Student: The target is a DUF2147 domain-containing protein, or possibly one domain of it, with this sequence: MIRPLALAALAMSTLAAPAMAQSTDPTGLWQTPTNGGQVRIARCGQALCGTLVTSNNIRSNPGLLDENNSNRALRTRTIRNVQLLSGFTGGPTEWRGGQVYNPEDGRTYRGTITLTNPNTLNLRGCVVAPLCRNQTWTRVR

The starting design is a 93-residue minibinder: GGEFNLLGSTPEERRELEAFRAKAERLKAEGTEEAFDDFFRAIIRFKKAFPDWELFGPDPEEGFAEIAKGHEFSPEDQARNRDRFVAALRASQ

Modelled complex:
């Protein structure tokens, strides 16, 4: 009795499950909770940066100066388009180790940005740990 | 009035923040239990006076761990100070 050997060697296709890639994009124009402020967040290399586009006071006085800056050479620049945010690294939803410039007191603080959903972010600024303050920003566009 | 007030600070808040910074610098320089207690009381006083300030995001225990990170307290002092800090902060909410 001779039995034929059936060799079924089929190449197994590896099915890669799609990596869940939900685009979370912190860039754009953001509304701050105070003074009608709007900040444009962009990418500056691998980091996030942000500039003050407008506010109630800027709309009333476009020549408003950065007069509280600790660097005297910078006190004659306008506050409009000043860089408020720099050096935020990480993602996809949380960027740490950033700097937040506050023109009101002329100081720079350590910050964290968290994108809580596509249209809402939290900016956390810390004076000295543990003393921090959060702001919720909403997307304008 | 501030053009962009990230911290929302008033002149009164700014004065208290500067006093607080001085205590933080003292704690960093000295590292003693007395400096920590002084710093801790200042935090609690600040939170009571200015309740809109967050003392460490959503987790008081993480916040205490950051304070303790640069200080060489005994294990008993760390546990006591952590428990006091967490209890006082939760009671203030």
């Amino acid at each position: 009795m001779i039995r034929p050997l059936a060799l079924a060697a089929l190449a197994m296709s590896t099915l890669a499950a799609p990596a869940m890639a939900q685009s979370t994009d912190p860039t754009g124009l953001w509304q701050t909770p105070t003074n009608g402020g709007q900040v444009r967040i962009a990418r500056c290399g691998q980091a996030l940066c942000g500039t003050l586009v407008t506010s109630n006071n800027i709309r009333s006085n476009p020549g408003l100066l950065d007069e509280n800056n600790s660097n005297r050479a910078l006190r004659t620049r306008t506050i409009r388009n000043v860089q408020l945010l720099s050096g935020f690294t990480g993602g996809p939803t949380e960027w740490r180790g950033g700097q937040v410039y506050n023109p009101e007191d002329g100081r720079t603080y350590r910050g964290t940005i968290t994108l809580t959903n596509p249209n809402t972010l939290n900016l956390r600024g810390c004076v000295v740990a543990p003393l921090c303050r959060n702001q919720t920003w909403t997307r304008v566009r | 009035g501030g053009e962009f007030n990230l911290l929302g600070s008033t002149p009164e808040e700014r004065r208290e923040l500067e006093a607080f910074r001085a205590k933080a610098e003292r704690l960093k320089a000295e590292g003693t239990e007395e400096a920590f207690d002084d710093f801790f009381r200042a935090i609690i006083r600040f939170k009571k006076a200015f309740p809109d300030w967050e003392l460490f995001g959503p987790d008081p225990e993480e916040g205490f761990a950051e304070i303790a990170k640069g200080h060489e307290f005994s294990p008993e002092d760390q546990a006591r100070n952590r428990d006091r800090f967490v209890a006082a902060l939760r009671a203030s909410q």

How does it sit on the target?

Tutor: The structures and outcomes here are all computed, with each effect taken from a comparison of predicted complexes and none measured. The binder's opening loop lies along the target, with Phe4 against target Leu52, Leu84 and Pro103, and Leu7 against target Tyr109. In helix 1, Arg14 and Glu18 form salt bridges with target Glu104 and Arg107. Three helices and the loop from Trp53 to Phe56 gather around the target's largely hydrophobic stretch from Val127 to Cys132.

Student: Which direction does binding move with phenylalanine 56 to glutamate?

Tutor: Upward, in the prediction. The phenylalanine in this binder loop rests on target Ala129 and Pro130. Glutamate forms a salt bridge with target Arg110, lies against Cys126, Pro130 and Cys132, and shares a backbone hydrogen bond with Pro130. Binder Glu54 also pairs with target Arg124, so an acidic loop probably suits these arginines. This mutant becomes the running best.

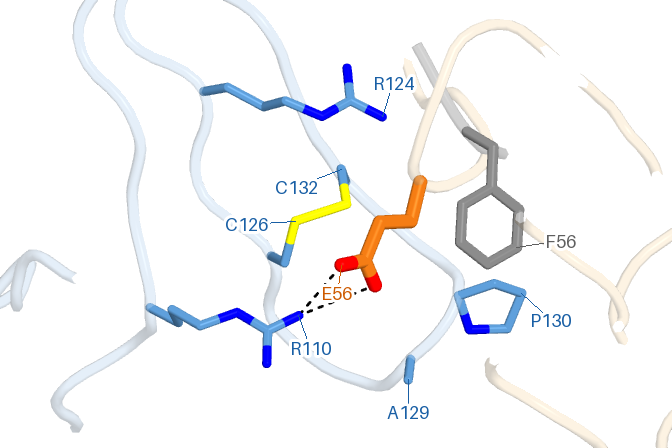
Phenylalanine 56 to glutamate near target Arg110, Arg124 and Pro130, with the old side chain gray, the new one orange and target residues blue. The close-ups each come from a single predicted structure, whose polar contacts are dashed; the description keeps to bonds found in a majority of the models.

Student: What happens to binding in the aspartate 52 to tyrosine mutant?

Tutor: It is predicted to fall sharply. The loop aspartate only grazes target Arg133, yet with tyrosine the binder has no reliable placement on the target. Lost charge or added bulk could be responsible, but the contacts don't settle it. Asp52 stays.

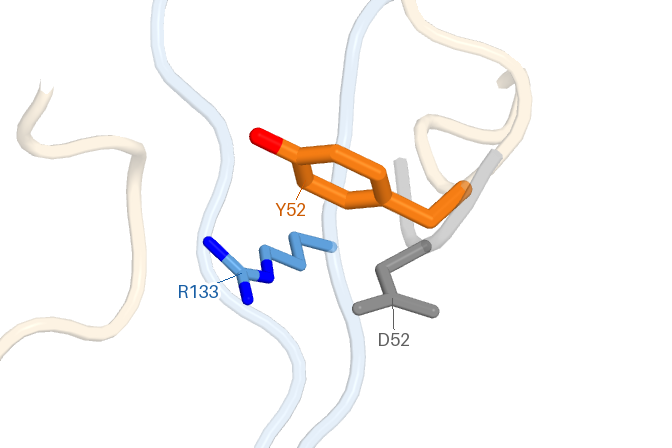
Aspartate 52 to tyrosine, with target Arg133.

Student: Does glutamate 54 to asparagine reduce the binder's affinity?

Tutor: Yes, it reduces the predicted affinity. Both loop residues keep a backbone hydrogen bond with target Cys132, but asparagine loses the salt bridge to Arg124 and the hydrogen bond to Asn134. Binder Leu55 also loses its backbone bond to target Arg124. Glutamate's reach and charge seem to matter, and it is retained.

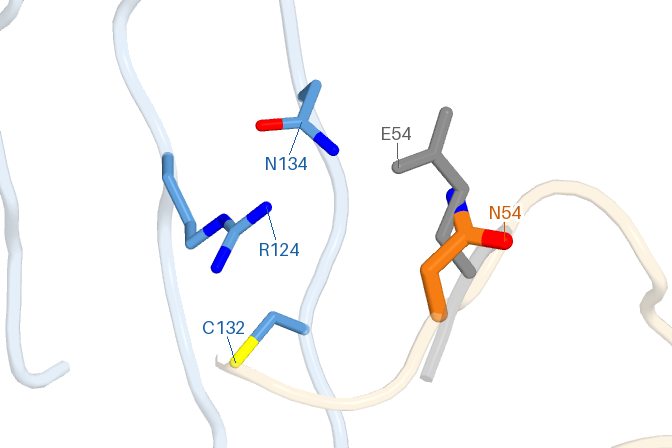
Glutamate 54 to asparagine beside target Arg124, Cys132 and Asn134.

Student: Suppose the change is phenylalanine 20 to tryptophan. What happens to binding?

Tutor: Modelled binding decreases. From helix 1, phenylalanine touches target Val128 and Leu131. Tryptophan keeps Leu131 but trades Val128 for Ala129, and binder Arg21 also loses touch with target Val128. The larger ring may fit this spot poorly, and it is not carried forward.

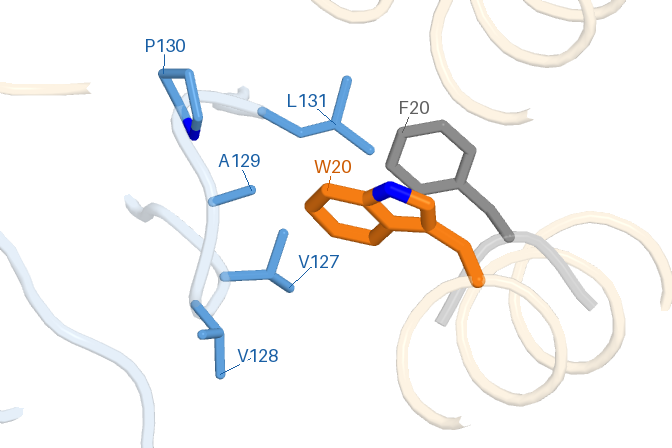
Phenylalanine 20 to tryptophan, with target Val127 through Leu131.

Student: Is binding preserved in the glycine 2 to alanine mutant?

Tutor: Yes, the prediction has it essentially preserved. Glycine, in the opening loop, only brushes target Asn57, while alanine touches Glu104 and makes a backbone hydrogen bond to it. Nearby binder residues both gain and lose contacts, which may even out. The running best is unchanged.

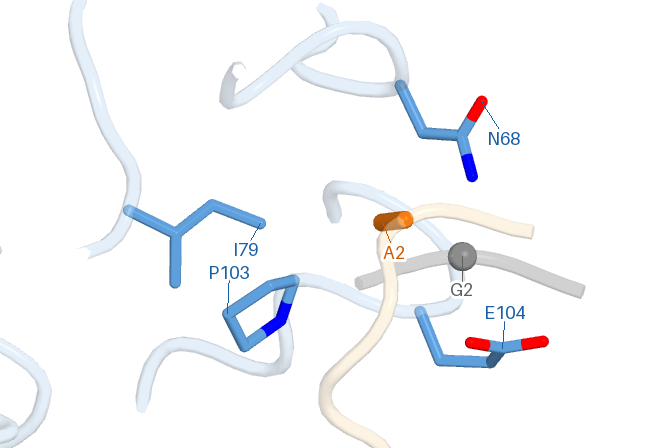
Glycine 2 to alanine near target Pro103 and Glu104.

Student: Which way does binding move with serine 9 to isoleucine?

Tutor: Upward, as computed. Serine, in the loop before helix 1, hardly reaches target Arg133, whereas isoleucine settles against Val127. Covering that valine with a branched hydrophobic side chain is a plausible gain. Binder Arg14 also adds a salt bridge to target Asp105, although binder Leu6 and Leu55 give up some contacts. Ile9 joins Glu56 in the running best.

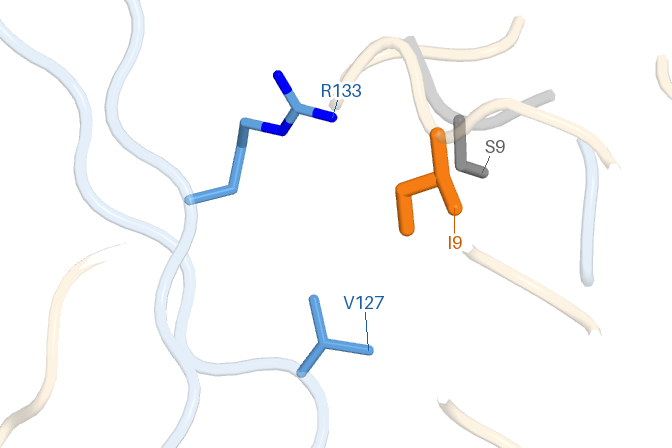
Serine 9 to isoleucine, with target Val127 and Arg133.

Student: What happens to binding in the glutamate 3 to alanine mutant?

Tutor: It is expected to stay put. The loop glutamate touches target Leu64 and makes a backbone hydrogen bond to Asn57, but sits near the like charge of Glu67. Alanine merely skims the surface. Relief from repulsion may offset the lost contacts, and Glu3 stays.

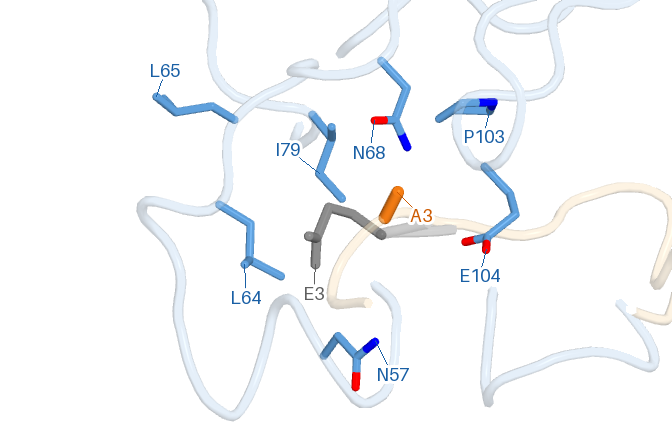
Glutamate 3 to alanine among target Asn57, Leu64 and Ile79.

Student: Does glutamate 3 to aspartate reduce affinity?

Tutor: No, predicted affinity is left as is. The shorter acid touches target Asn57 and hydrogen-bonds to it, leaving Leu64 and Glu67 behind. With alanine also tolerated, this position seems to ask little of its side chain. The change is not kept.

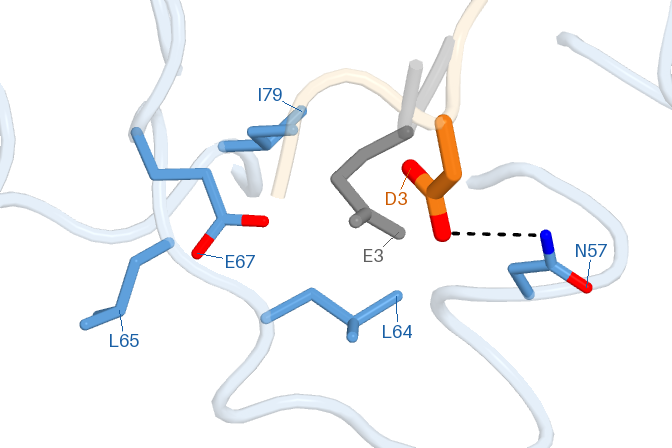
Glutamate 3 to aspartate near target Asn57, Leu64 and Glu67.

Student: Say the change is phenylalanine 39 to valine. What does binding do?

Tutor: Computed binding holds steady. In the running best, this helix 2 phenylalanine only grazes target Ala129 and Pro130, and valine makes no consistent contact. There is apparently little to lose, and Phe39 remains.

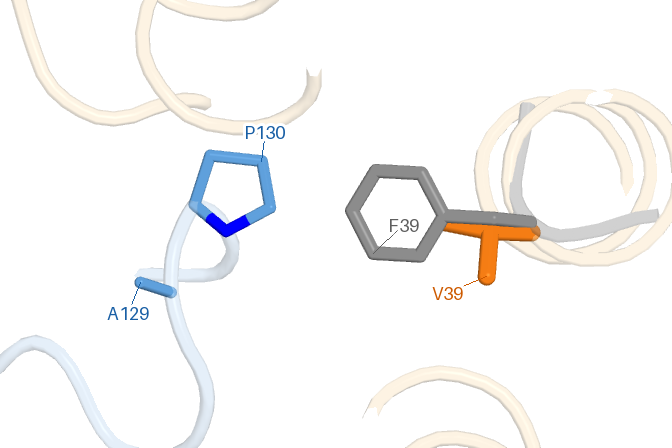
Phenylalanine 39 to valine, with target Ala129 and Pro130.

Student: Is binding preserved with phenylalanine 4 to tyrosine?

Tutor: Yes, it is predicted to be about the same. Either ring in this loop nestles among target Asn35, Gly37, Leu52, Ser55, Leu84 and Pro103. Tyrosine adds hydrogen bonds to target Thr32 and Thr34, but these may only repay the cost of taking its hydroxyl out of water. Phe4 stays.

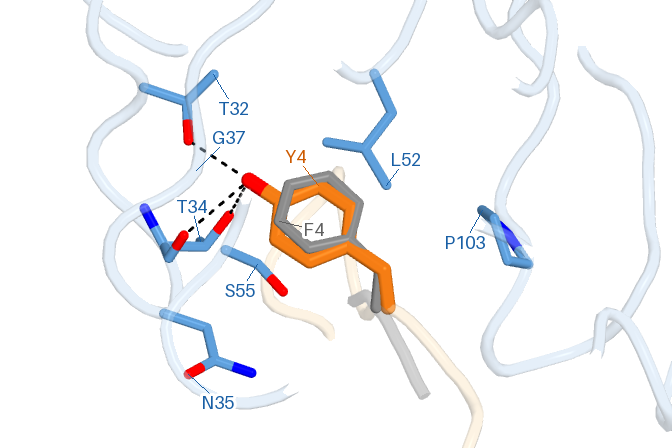
Phenylalanine 4 to tyrosine among target Thr32, Thr34, Leu52 and Pro103.

Student: Which direction does binding move with asparagine 5 to leucine?

Tutor: Nowhere; the prediction stays flat. The loop asparagine touches target Glu104, with backbone hydrogen bonds to Thr34 and Asn35. Leucine keeps the Thr34 bond and leans on Thr32 and Leu52, while binder Phe4 loses contact with target Asn35 and Gly37. It looks like an even trade, and Asn5 is retained.

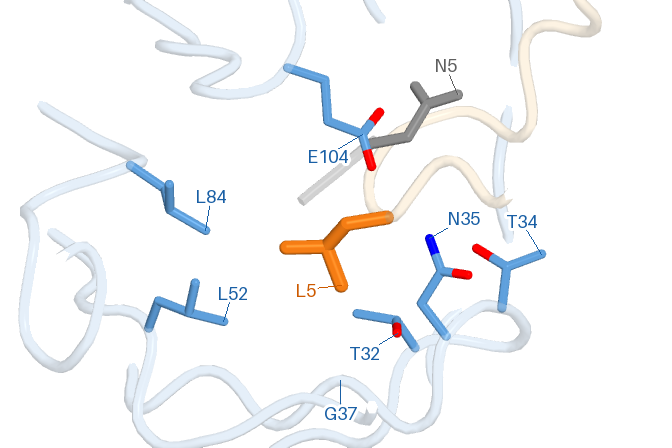
Asparagine 5 to leucine near target Thr32, Thr34, Leu52 and Glu104.

Student: What happens to binding in the alanine 24 to phenylalanine mutant?

Tutor: It is expected to go down. Alanine in helix 1 scarcely meets target Val128, and phenylalanine scarcely meets Ala129, while binder Phe39 gains contact with target Pro130. Those contacts don't explain the drop. Ala24 stays.

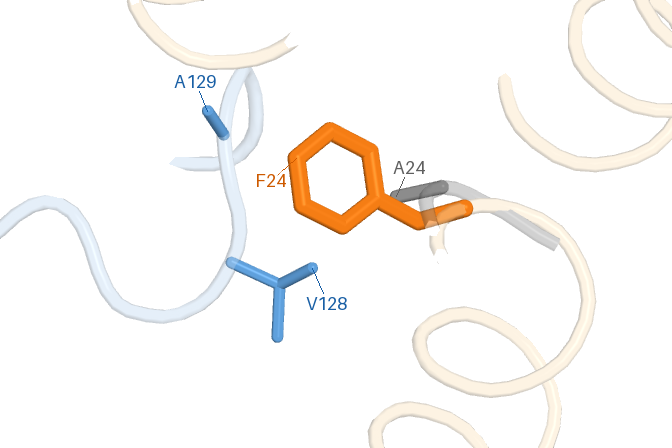
Alanine 24 to phenylalanine, with target Val128 and Ala129.

Student: Does isoleucine 43 to valine reduce affinity?

Tutor: No, modelled affinity is much the same. Both side chains reach target Pro130 from helix 2, and with valine, binder Leu55 and Glu56 gain contact with that proline. Isoleucine's extra carbon seems dispensable, though the running best keeps it.

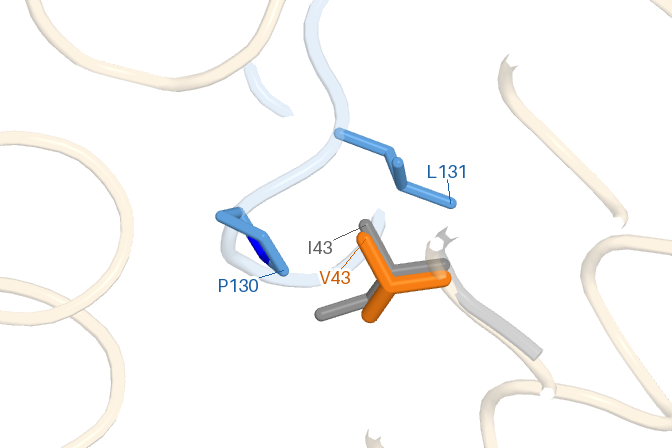
Isoleucine 43 to valine beside target Pro130 and Leu131.

Student: Take leucine 7 to valine. What happens to binding?

Tutor: Predicted binding decreases. Leucine extends from the opening loop to target Tyr109 and Gly125. Valine keeps the backbone hydrogen bond to target Gln135 but loses both of those contacts. Although hydrophobic too, it is probably too short, so Leu7 remains.

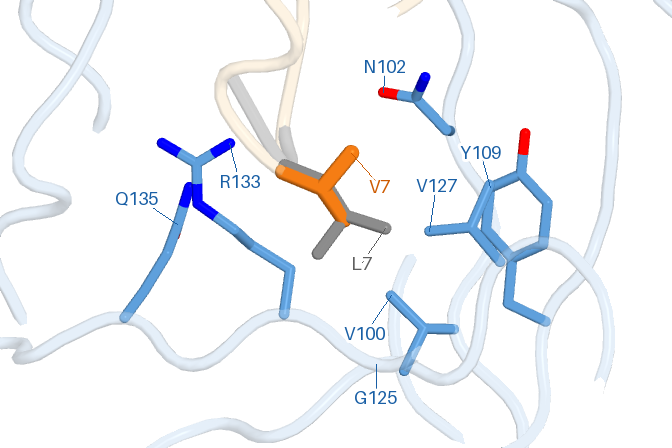
Leucine 7 to valine among target Tyr109, Gly125 and Gln135.

Student: Is binding preserved in the phenylalanine 39 to tyrosine mutant?

Tutor: Yes, essentially, as computed. Where phenylalanine only brushes the target, tyrosine hydrogen-bonds to the backbone of Ala129, while binder Glu54 loses its salt bridge with target Arg124. Together with the valine result, this suggests a tolerant position at the rim. The change is not adopted.

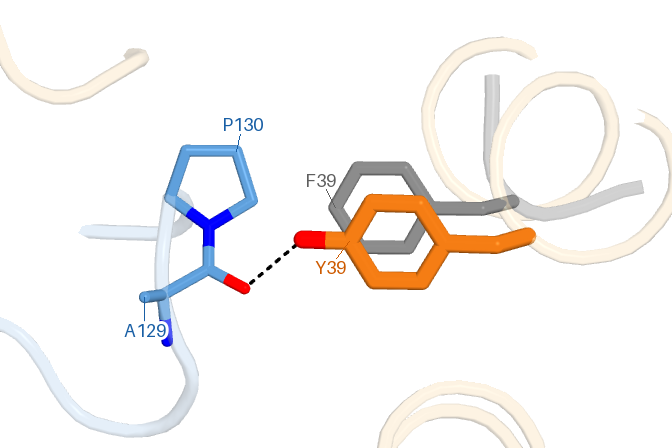
Phenylalanine 39 to tyrosine near target Ala129 and Pro130.

Student: Which way does binding move with phenylalanine 85 to asparagine?

Tutor: Neither way, in the prediction. This helix 4 phenylalanine has only glancing contact with target Pro130, and asparagine has no lasting contact at all. The position appears to add little to the interface, and Phe85 stays.

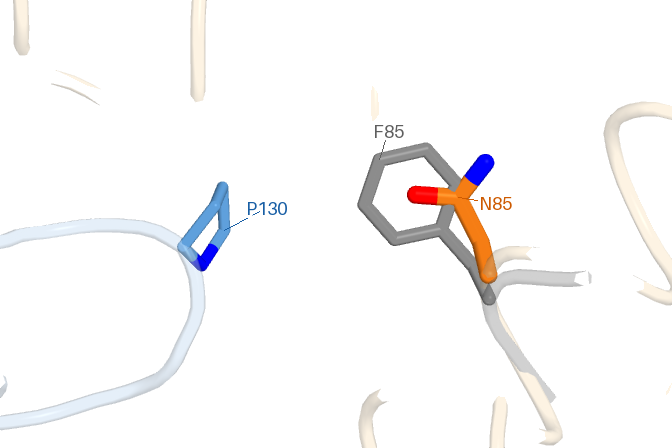
Phenylalanine 85 to asparagine, with target Pro130.

Student: What happens to binding in the asparagine 5 to aspartate mutant?

Tutor: It is expected to stay level. Aspartate keeps the contacts with target Asn35 and Glu104, drops the backbone bond to Thr34 and adds a hydrogen bond to Asn102. Binder Arg14 loses its salt bridge with target Glu104. As with leucine, gains and losses may cancel, and Asn5 remains.

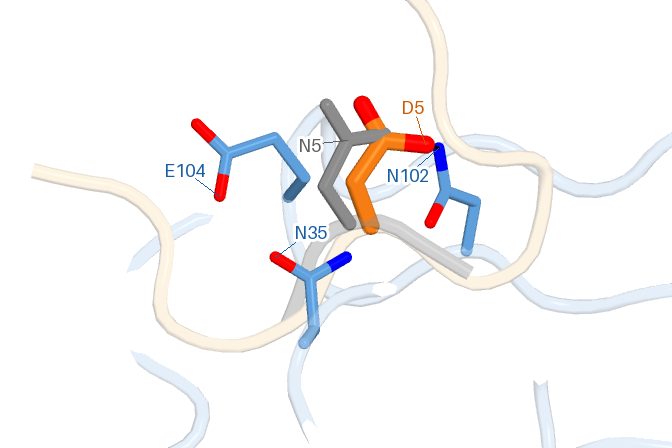
Asparagine 5 to aspartate beside target Asn35, Asn102 and Glu104.

Student: Does leucine 7 to lysine reduce affinity?

Tutor: Yes, predicted affinity drops greatly. Leucine's contacts with target Tyr109, Gly125 and Gln135 vanish, and lysine finds no stable partner. Binder Phe4 also loses target Asn35 and Gly37. Burying a charge is costly, so this and the valine result suggest that the site needs both reach and hydrophobicity. Leu7 is kept.

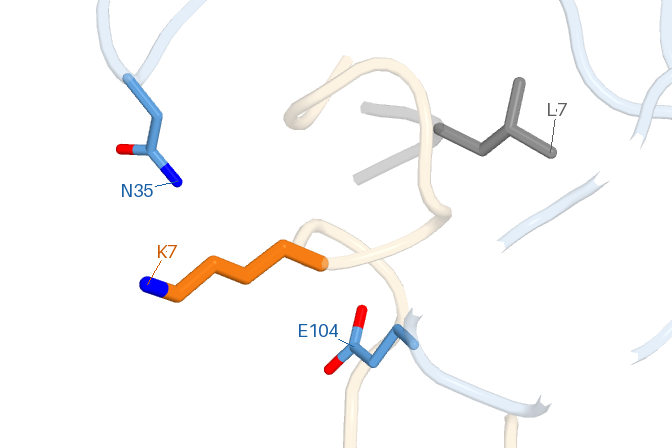
Leucine 7 to lysine, with the old binder laid onto the new pose and target Asn35 and Glu104 drawn.

Student: Suppose the change is phenylalanine 20 to isoleucine. What happens to binding?

Tutor: Modelled binding increases. In the running best, phenylalanine touches target Val128, Pro130 and Leu131, while isoleucine touches only Val128. However, binder Ile43 now reaches target Leu131, binder Leu7 reaches target Val100, and binder Leu55 regains its backbone bond to target Arg124. Since tryptophan fares worse here, a smaller side chain may let the surrounding interface settle closer. Ile20 is carried forward.

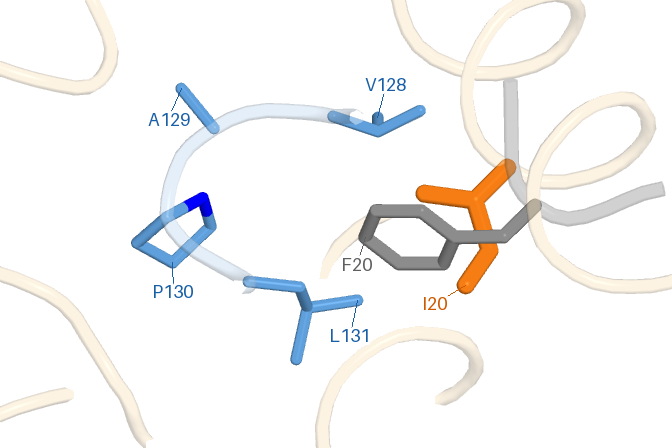
Phenylalanine 20 to isoleucine, with target Val128 through Leu131.

Student: Which design is best overall?

Tutor: The one combining Ile9, Ile20 and Glu56. It is predicted to bind far better than the start, with a confidently modelled interface. Its sequence is: GGEFNLLGITPEERRELEAIRAKAERLKAEGTEEAFDDFFRAIIRFKKAFPDWELEGPDPEEGFAEIAKGHEFSPEDQARNRDRFVAALRASQ

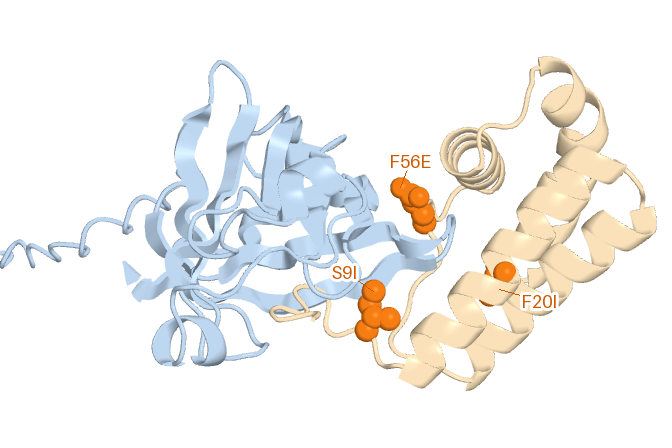
The whole final complex, with the target pale blue, the binder pale orange and the side chains that differ from the start as orange spheres.

Student: So what does this target want from a binder?

Tutor: The predictions favor an opening loop held by backbone hydrogen bonds, with an aromatic ring at position 4 and leucine at 7. They favor hydrophobic cover for target Val127 through Leu131, supplied by binder Ile9, Leu17, Ile20, Ile43, Phe46 and Trp53. Around that patch they favor matched charges, especially glutamates at binder positions 54 and 56 facing target Arg124 and Arg110.

Binder positions 2, 3, 5, 39 and 85 tolerate the changes tried, and an added hydrogen bond need not improve predicted binding. The predictions argue against a shorter or charged side chain at 7, tryptophan at 20, phenylalanine at 24, tyrosine in place of Asp52, and giving up the glutamate at 54.